The target is a resolvase/invertase-type recombinase catalytic domain-containing protein from Actinomycetes.

Target sequence: MRPAMFGYLRLSPSGEESDEDHSTQSELKDYANREGFTLERVFTENAPGSEHAFFSMVEKLKGSDVKNVIVPSLWHFARLPGLQEAMRQHIEREIGARLWIVQGVRG

Starting nanobody, numbered sequentially along the chain: QLQLVESGGGLVQAGGSLRLSCTASGSIENGGWFRQGPGKEREFVAYIYLSGGGKYYADSVKGRFTISRDNAKNTLYLQMNSLKSEDTAVYYCAAEDESSKVEDLVWGKGTRVTVSS

The two are predicted to dock like this:
Amino acid sequence: MRPAMFGYLRLSPSGEESDEDHSTQSELKDYANREGFTLERVFTENAPGSEHAFFSMVEKLKGSDVKNVIVPSLWHFARLPGLQEAMRQHIEREIGARLWIVQGVRG
Amino acid sequence: QLQLVESGGGLVQAGGSLRLSCTASGSIENGGWFRQGPGKEREFVAYIYLSGGGKYYADSVKGRFTISRDNAKNTLYLQMNSLKSEDTAVYYCAAEDESSKVEDLVWGKGTRVTVSS
Repeated sequence: MRPAMFGYLRLSPSGEESDEDHSTQSELKDYANREGFTLERVFTENAPGSEHAFFSMVEKLKGSDVKNVIVPSLWHFARLPGLQEAMRQHIEREIGARLWIVQGVRG
Repeated sequence: QLQLVESGGGLVQAGGSLRLSCTASGSIENGGWFRQGPGKEREFVAYIYLSGGGKYYADSVKGRFTISRDNAKNTLYLQMNSLKSEDTAVYYCAAEDESSKVEDLVWGKGTRVTVSS
């Protein structure tokens, strides 16, 4: 049985999925599959300034056996570096889930 | 445009406490506190989200500072305990305007906190 993984991403500012958004979602799924996970759910922010999906994901992580989260990059959490790091630490240190970063694999 | 006014800054001795307030002209969606020390760049201190009650802190203040909000008063608070001289800075409130579709922060004018040793 392959372990489950949640994805998180922020859609383009228009609130509708673009070709780039679809490509990004496919990259998350492909990466998860290659690493031996089932991408069970992708939590998506679809409005500027919204963090509803992030906190929904956090609550779901607390109530489930899912221990892995994947994002395209940390910019999907926040643009401000200090806040970005704090949100990463929330996932990794407080929740205890592993964070996978597709685009950060190169750097 | 949302307007923010900070208050509660002042002179305090190391080990002391201060409570900062940030009152907005309207509803705050998400917001937080940032600070700028002498000769330094503005840095993140704490942030609070409307939904879920999420709160985030910079490592340097975690365990000592507490962010909170009172939505009925359109106000954010920063309780600062166990203050150190390195906490000396101008503290800025920043908030996301509920009516804006763009992720732009609105900033207050700041309130000065000086921690004497």

All structures and binding effects described here were predicted by computation, and none was measured in an experiment.

The first step, Y47->M in the binder, was predicted to impair binding. Y47 had rested against L83 on a target helix, and with methionine there the binder could not be placed reliably. A flexible chain may be a poor substitute for a broad, rigid ring beside this leucine. The starting sequence remained the best design so far.

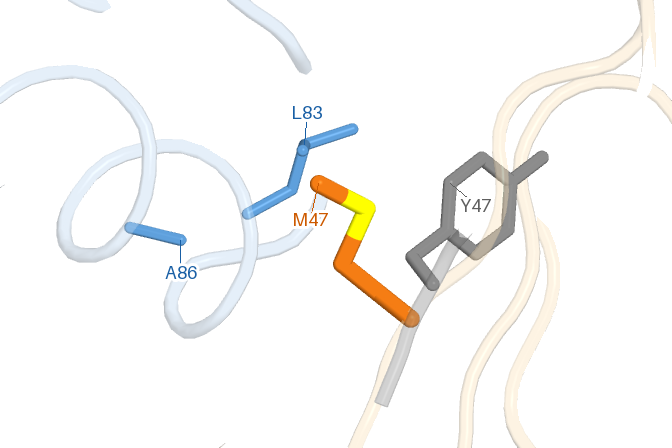
Binder edit Y47->M near target L83 and A86, with the old side chain in gray, the new one in orange and target residues in blue. Only one of the repeated predictions is pictured each time, with dashes for its possible hydrogen bonds; the text follows the consensus of the predictions, so the two can differ.

With N30->F, predicted affinity decreased. The binder's N30 had formed a hydrogen bond to the backbone of G49 in a target loop, while the variant gave no dependable bound structure. Phenylalanine is bulkier and its side chain cannot make that bond, so either difference could have mattered. N30 was kept.

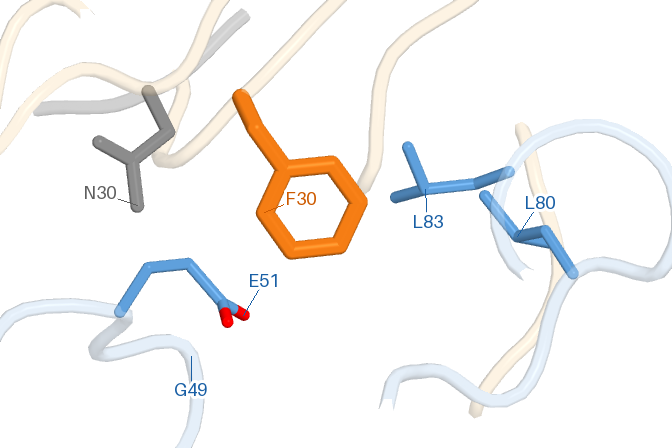
Binder edit N30->F, shown with target G49, E51, L80 and L83.

The edit V102->T left predicted binding about the same. Neither valine nor the similarly shaped but more polar threonine made lasting contact with the target, which probably explains the tolerance. Elsewhere, binder Y49 gained a contact with target L83, to no evident benefit. The edit was not carried forward.

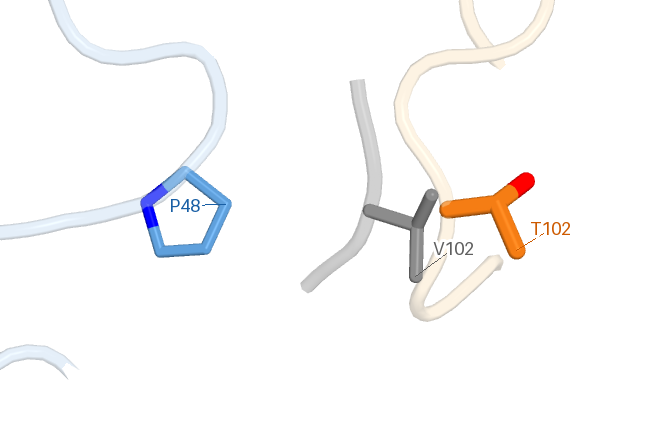
Binder edit V102->T, shown with target P48.

Next came E29->R, which was predicted to improve binding greatly. The binder's glutamate had no stable partner, whereas arginine lay against P48 in the target loop and hydrogen-bonded to its backbone. Arginine is long and can donate hydrogen bonds to a backbone carbonyl, which a charged glutamate cannot, so it plausibly suited this loop better. The gain came even though binder Y56 lost its packing against target F55 and its hydrogen bond to target H90. This variant became the best design so far.

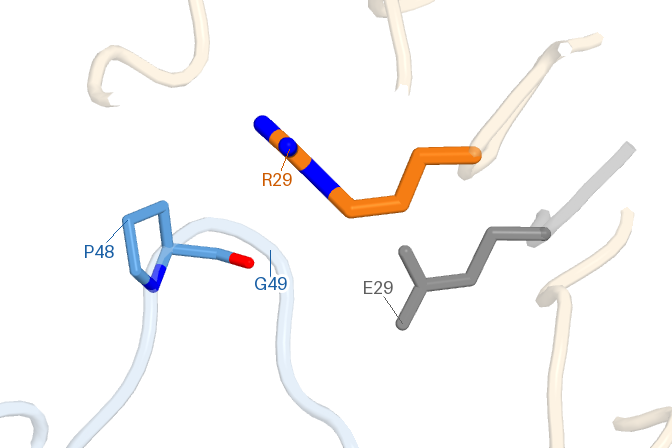
Binder edit E29->R beside P48 and G49 of the target.

On that background, S51->G was neither favored nor disfavored by the calculation. The binder's serine had touched H52 on a target helix and formed a hydrogen bond with it, and glycine kept neither interaction. The contacts alone did not explain why this cost so little, although a hydrogen bond can be worth little when water can replace it. S51 stayed.

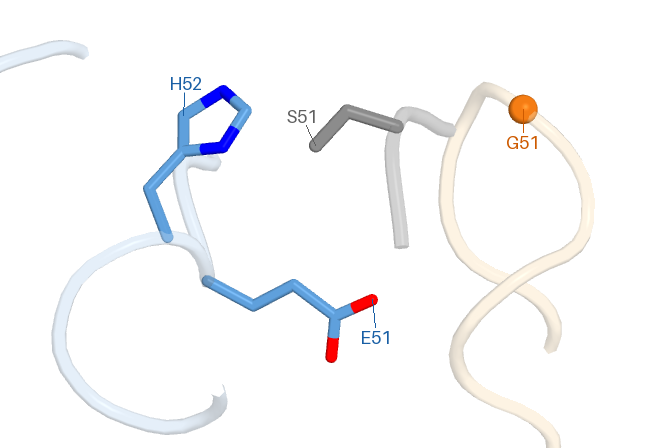
Binder edit S51->G, with target E51 and H52 in view.

Predicted affinity decreased with L105->D. Binder L105 had packed against L80 in another target loop, and aspartate still touched that residue, but a charged group is probably a poor neighbor for a hydrophobic side chain. The effects also spread: binder R29 stopped packing against target P48, and binder E103 lost its salt bridge to R10 on a target strand. Binder Y56 recovered its earlier interactions with target F55 and H90, which did not make up the difference. Leucine was retained.

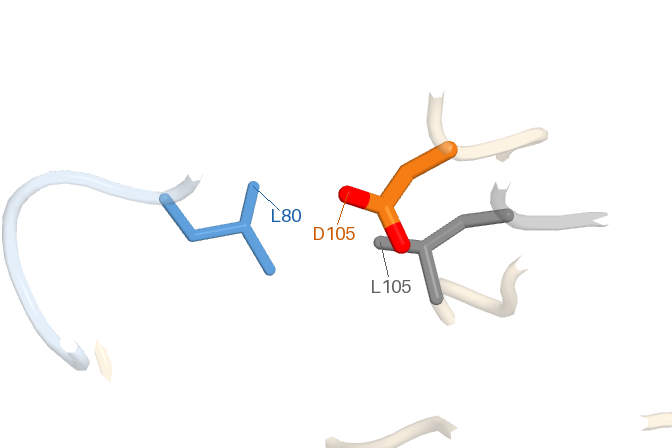
Binder edit L105->D next to target L80.

The calculation favored the following step, G52->T. Glycine had only grazed target E51 and F55. Threonine formed a hydrogen bond to E51 and settled against E51, H52 and F55 on that target helix, while binder Y56 also gained packing against E51. With a hydroxyl for the acid and a methyl group for the nearby rings, threonine appeared to match this partly polar, partly aromatic patch. T52 joined R29 in the best design so far.

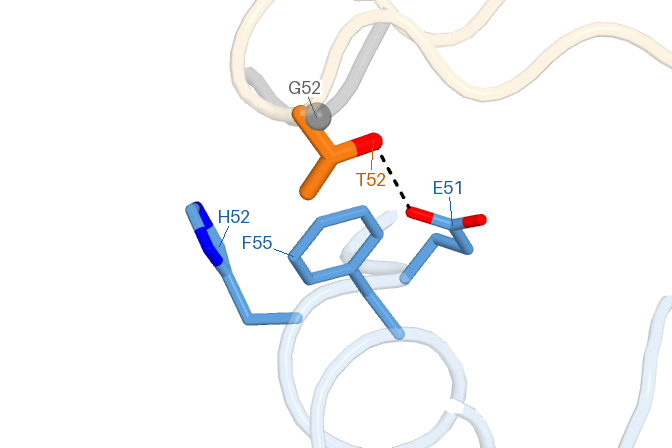
Binder edit G52->T among target E51, H52 and F55.

At the same position, T52->N was predicted to impair binding severely. Asparagine kept contact with target F55 but gave up the hydrogen bond to E51 and the packing against E51 and H52. Farther away, binder R29 let go of target P48, and binder N30 lost its bond to target G49. New contacts from binder Y49 to target F55 and from binder Y56 to target H90 did not compensate. Polarity alone seemed insufficient here, and threonine's compact, branched shape may have helped seat the binder. T52 was kept.

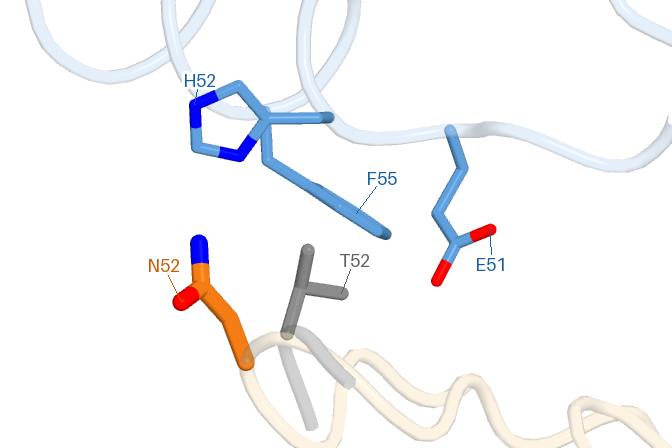
Binder edit T52->N, shown with target E51, H52 and F55.

The edit Y56->R was strongly disfavored by the calculation. Binder Y56 had hydrogen-bonded to target E51 and nestled among E51, F54, L83, A86, M87 and H90, spanning helical parts of the site. The arginine variant had no trustworthy placement, so its contacts could not be read. A likely problem was putting a flexible, charged side chain into a largely hydrophobic recess. The edit was dropped.

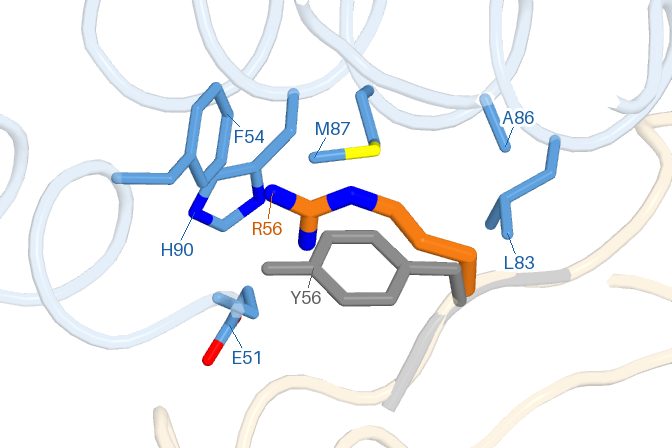
Binder edit Y56->R, laid onto the earlier design's pose, with target E51, F54, L83, A86, M87 and H90.

When Y49->I was tried, predicted affinity decreased sharply. The binder's tyrosine had lain against both E51 and L83 of the target, and the isoleucine variant yielded no reliable complex. Isoleucine is hydrophobic, but it is shorter and branches near the backbone, so it may have been unable to bridge those residues as a flat ring did. Y49 remained.

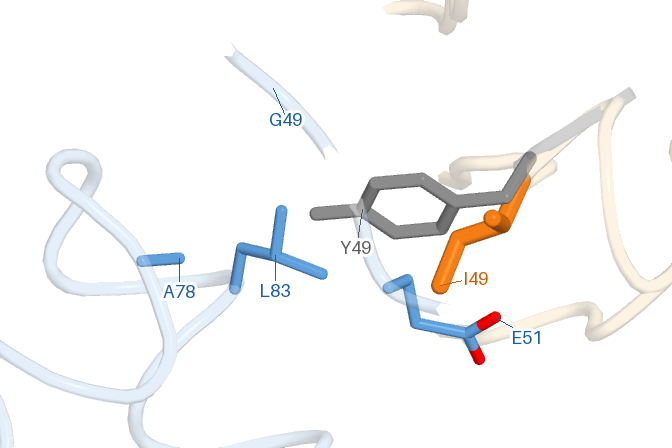
Binder edit Y49->I, superimposed on the earlier design's pose, with target G49, E51, A78 and L83.

The step Y56->N also brought a large decrease in predicted affinity. The bound arrangement became uncertain without the tyrosine that had reached target E51 and the surface around F54, L83 and M87. Asparagine is neutral, so the charge of arginine could not be the whole explanation at this position. Loss of the large aromatic side chain was a reason that fit both variants, and Y56 was retained.

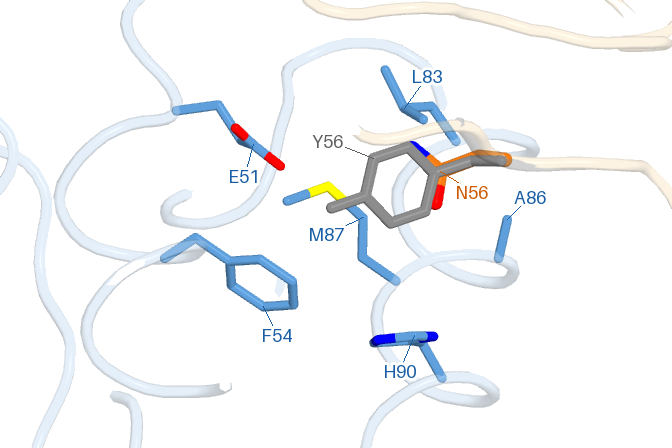
Binder edit Y56->N, placed on the earlier design's pose, with target E51, F54, L83, A86, M87 and H90.

R29->L was predicted to impair binding. Leucine touched target G49, but it replaced neither arginine's packing against target P48 nor its hydrogen bond to that residue's backbone. Nonpolar contact with the loop was apparently worth less than a long side chain with a hydrogen-bonding tip. The best design so far kept R29.

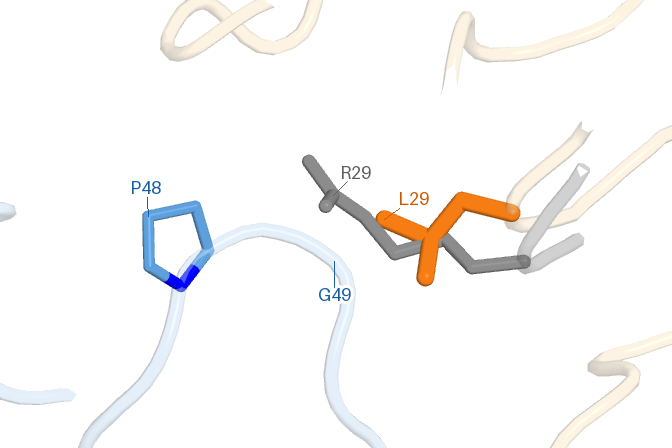
Binder edit R29->L beside target P48 and G49.

The calculation strongly disfavored Y49->S. This edit removed the ring that had contacted target E51 and L83, and no bound structure could be assigned with confidence. Serine preserves a hydroxyl but holds it close to the backbone and offers little packing surface. Together with the isoleucine result, this suggested that the position needed tyrosine's size and shape, and the edit was set aside.

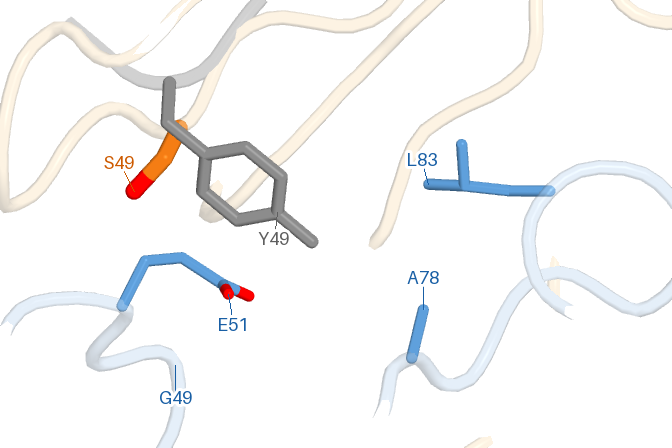
Binder edit Y49->S, shown with target G49, E51, A78 and L83.

With G54->S, predicted affinity increased. The binder's glycine had made only marginal contact with target E51, whereas serine formed a hydrogen bond to it. Binder T52 and Y56 stopped packing against E51, though both kept their hydrogen bonds to it. A carboxylate can accept bonds from several directions, so a small additional donor plausibly suited this spot. S54 was carried forward with R29 and T52 in the best design so far.

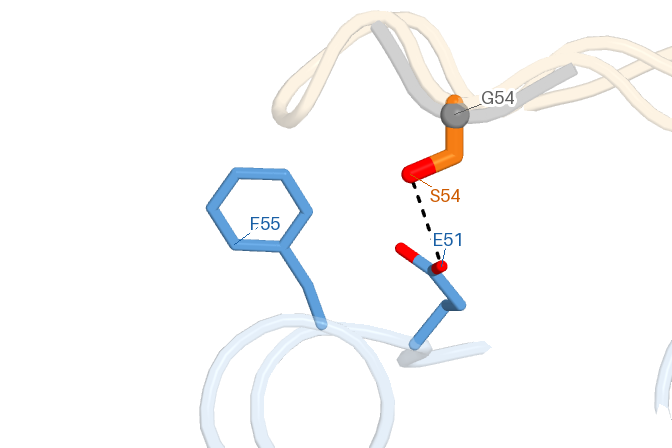
Binder edit G54->S near target E51 and F55.

The step Y47->F was disfavored by the calculation. Phenylalanine rested against target L83 just as tyrosine had, so the contacts did not account for the result. Both replacements tried at binder position 47 lacked tyrosine's hydroxyl, which hinted at a role for that group, though no target partner for it was apparent. Y47 stayed.

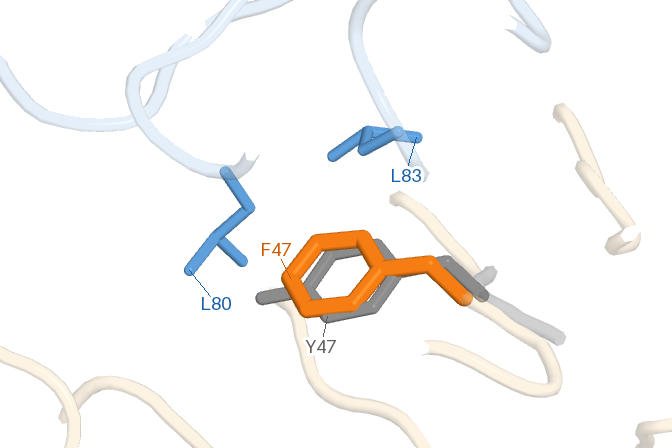
Binder edit Y47->F, with target L80 and L83 in view.

Y56->R was then tried in the design containing S54, and it was again predicted to impair binding severely. Tyrosine had still been bonded to target E51 and packed against F54, L83, A86, M87 and H90, while the arginine variant could not be positioned reliably. The added bond from binder S54 evidently did not make this ring dispensable, and the edit was rejected.

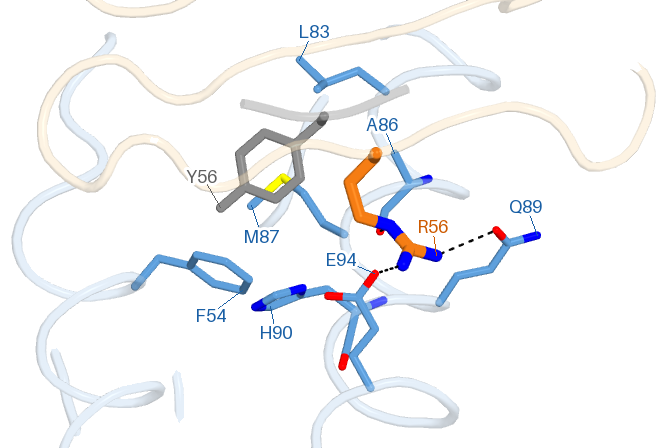
Binder edit Y56->R among target F54, L83, A86, M87, Q89, H90 and E94.

Predicted affinity decreased after R29->S. Where arginine had packed against target P48 and bonded to its backbone, serine made no persistent contact. Serine can donate a hydrogen bond, but it was probably too short to reach. Read alongside glutamate and leucine, it suggested that this binder position benefited from length and a donor group together. R29 was kept.

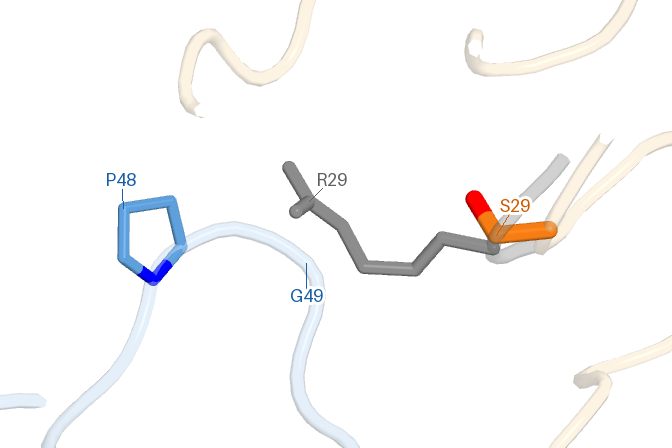
Binder edit R29->S next to target P48 and G49.

The edit Y49->H was strongly disfavored by the calculation. Tyrosine's contacts with target E51 and L83 gave way to a complex too uncertain to interpret. Histidine is aromatic but smaller and more polar, so simply having a ring did not appear to be enough. Y49 was retained.

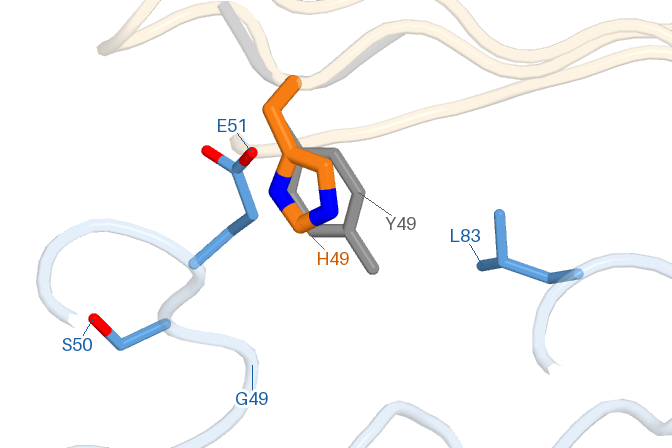
Binder edit Y49->H, overlaid on the earlier design's pose, with target G49, S50, E51 and L83.

The best design overall combined E29->R, G52->T and G54->S. It was predicted to bind far better than the starting nanobody, and its interface was modelled with confidence.

Final sequence: QLQLVESGGGLVQAGGSLRLSCTASGSIRNGGWFRQGPGKEREFVAYIYLSTGSKYYADSVKGRFTISRDNAKNTLYLQMNSLKSEDTAVYYCAAEDESSKVEDLVWGKGTRVTVSS

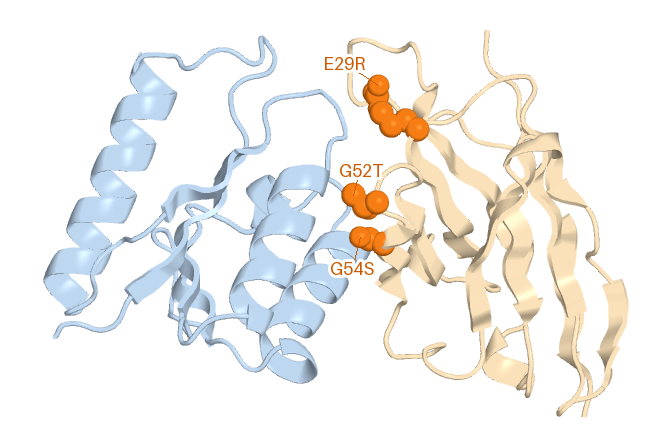
The whole final complex, with the target in pale blue, the binder in pale orange and the side chains that differ from the start as orange spheres.

For this target, the predictions favored an aromatic binder surface over the helical patch around target L83. Binder Y56 filled the space among target F54, L83, A86, M87 and H90, and binder Y49 spanned target E51 and L83. Every replacement tried for either tyrosine carried a large predicted cost. Tyrosine was also preferred at binder position 47, even over phenylalanine, and leucine was preferred to aspartate at binder position 105, beside target L80.

Around that core, the predictions favored hydrogen-bond donors of suitable length: a long R29 and a compact N30 on the binder for the target backbone at P48 and G49, and the small hydroxyl-bearing T52 and S54 for target E51. Binder F34 and F44 added packing, and binder D59, K62 and E103 formed salt bridges with target R93, E94 and R10, respectively, although no edit tested their importance. Binder positions 51 and 102 tolerated the edits tried.

The changes to avoid, according to the calculation, were replacing the interface tyrosines, putting an acid against target L80, shortening binder R29, placing a bulky nonpolar ring at binder position 30, and exchanging binder T52 for asparagine.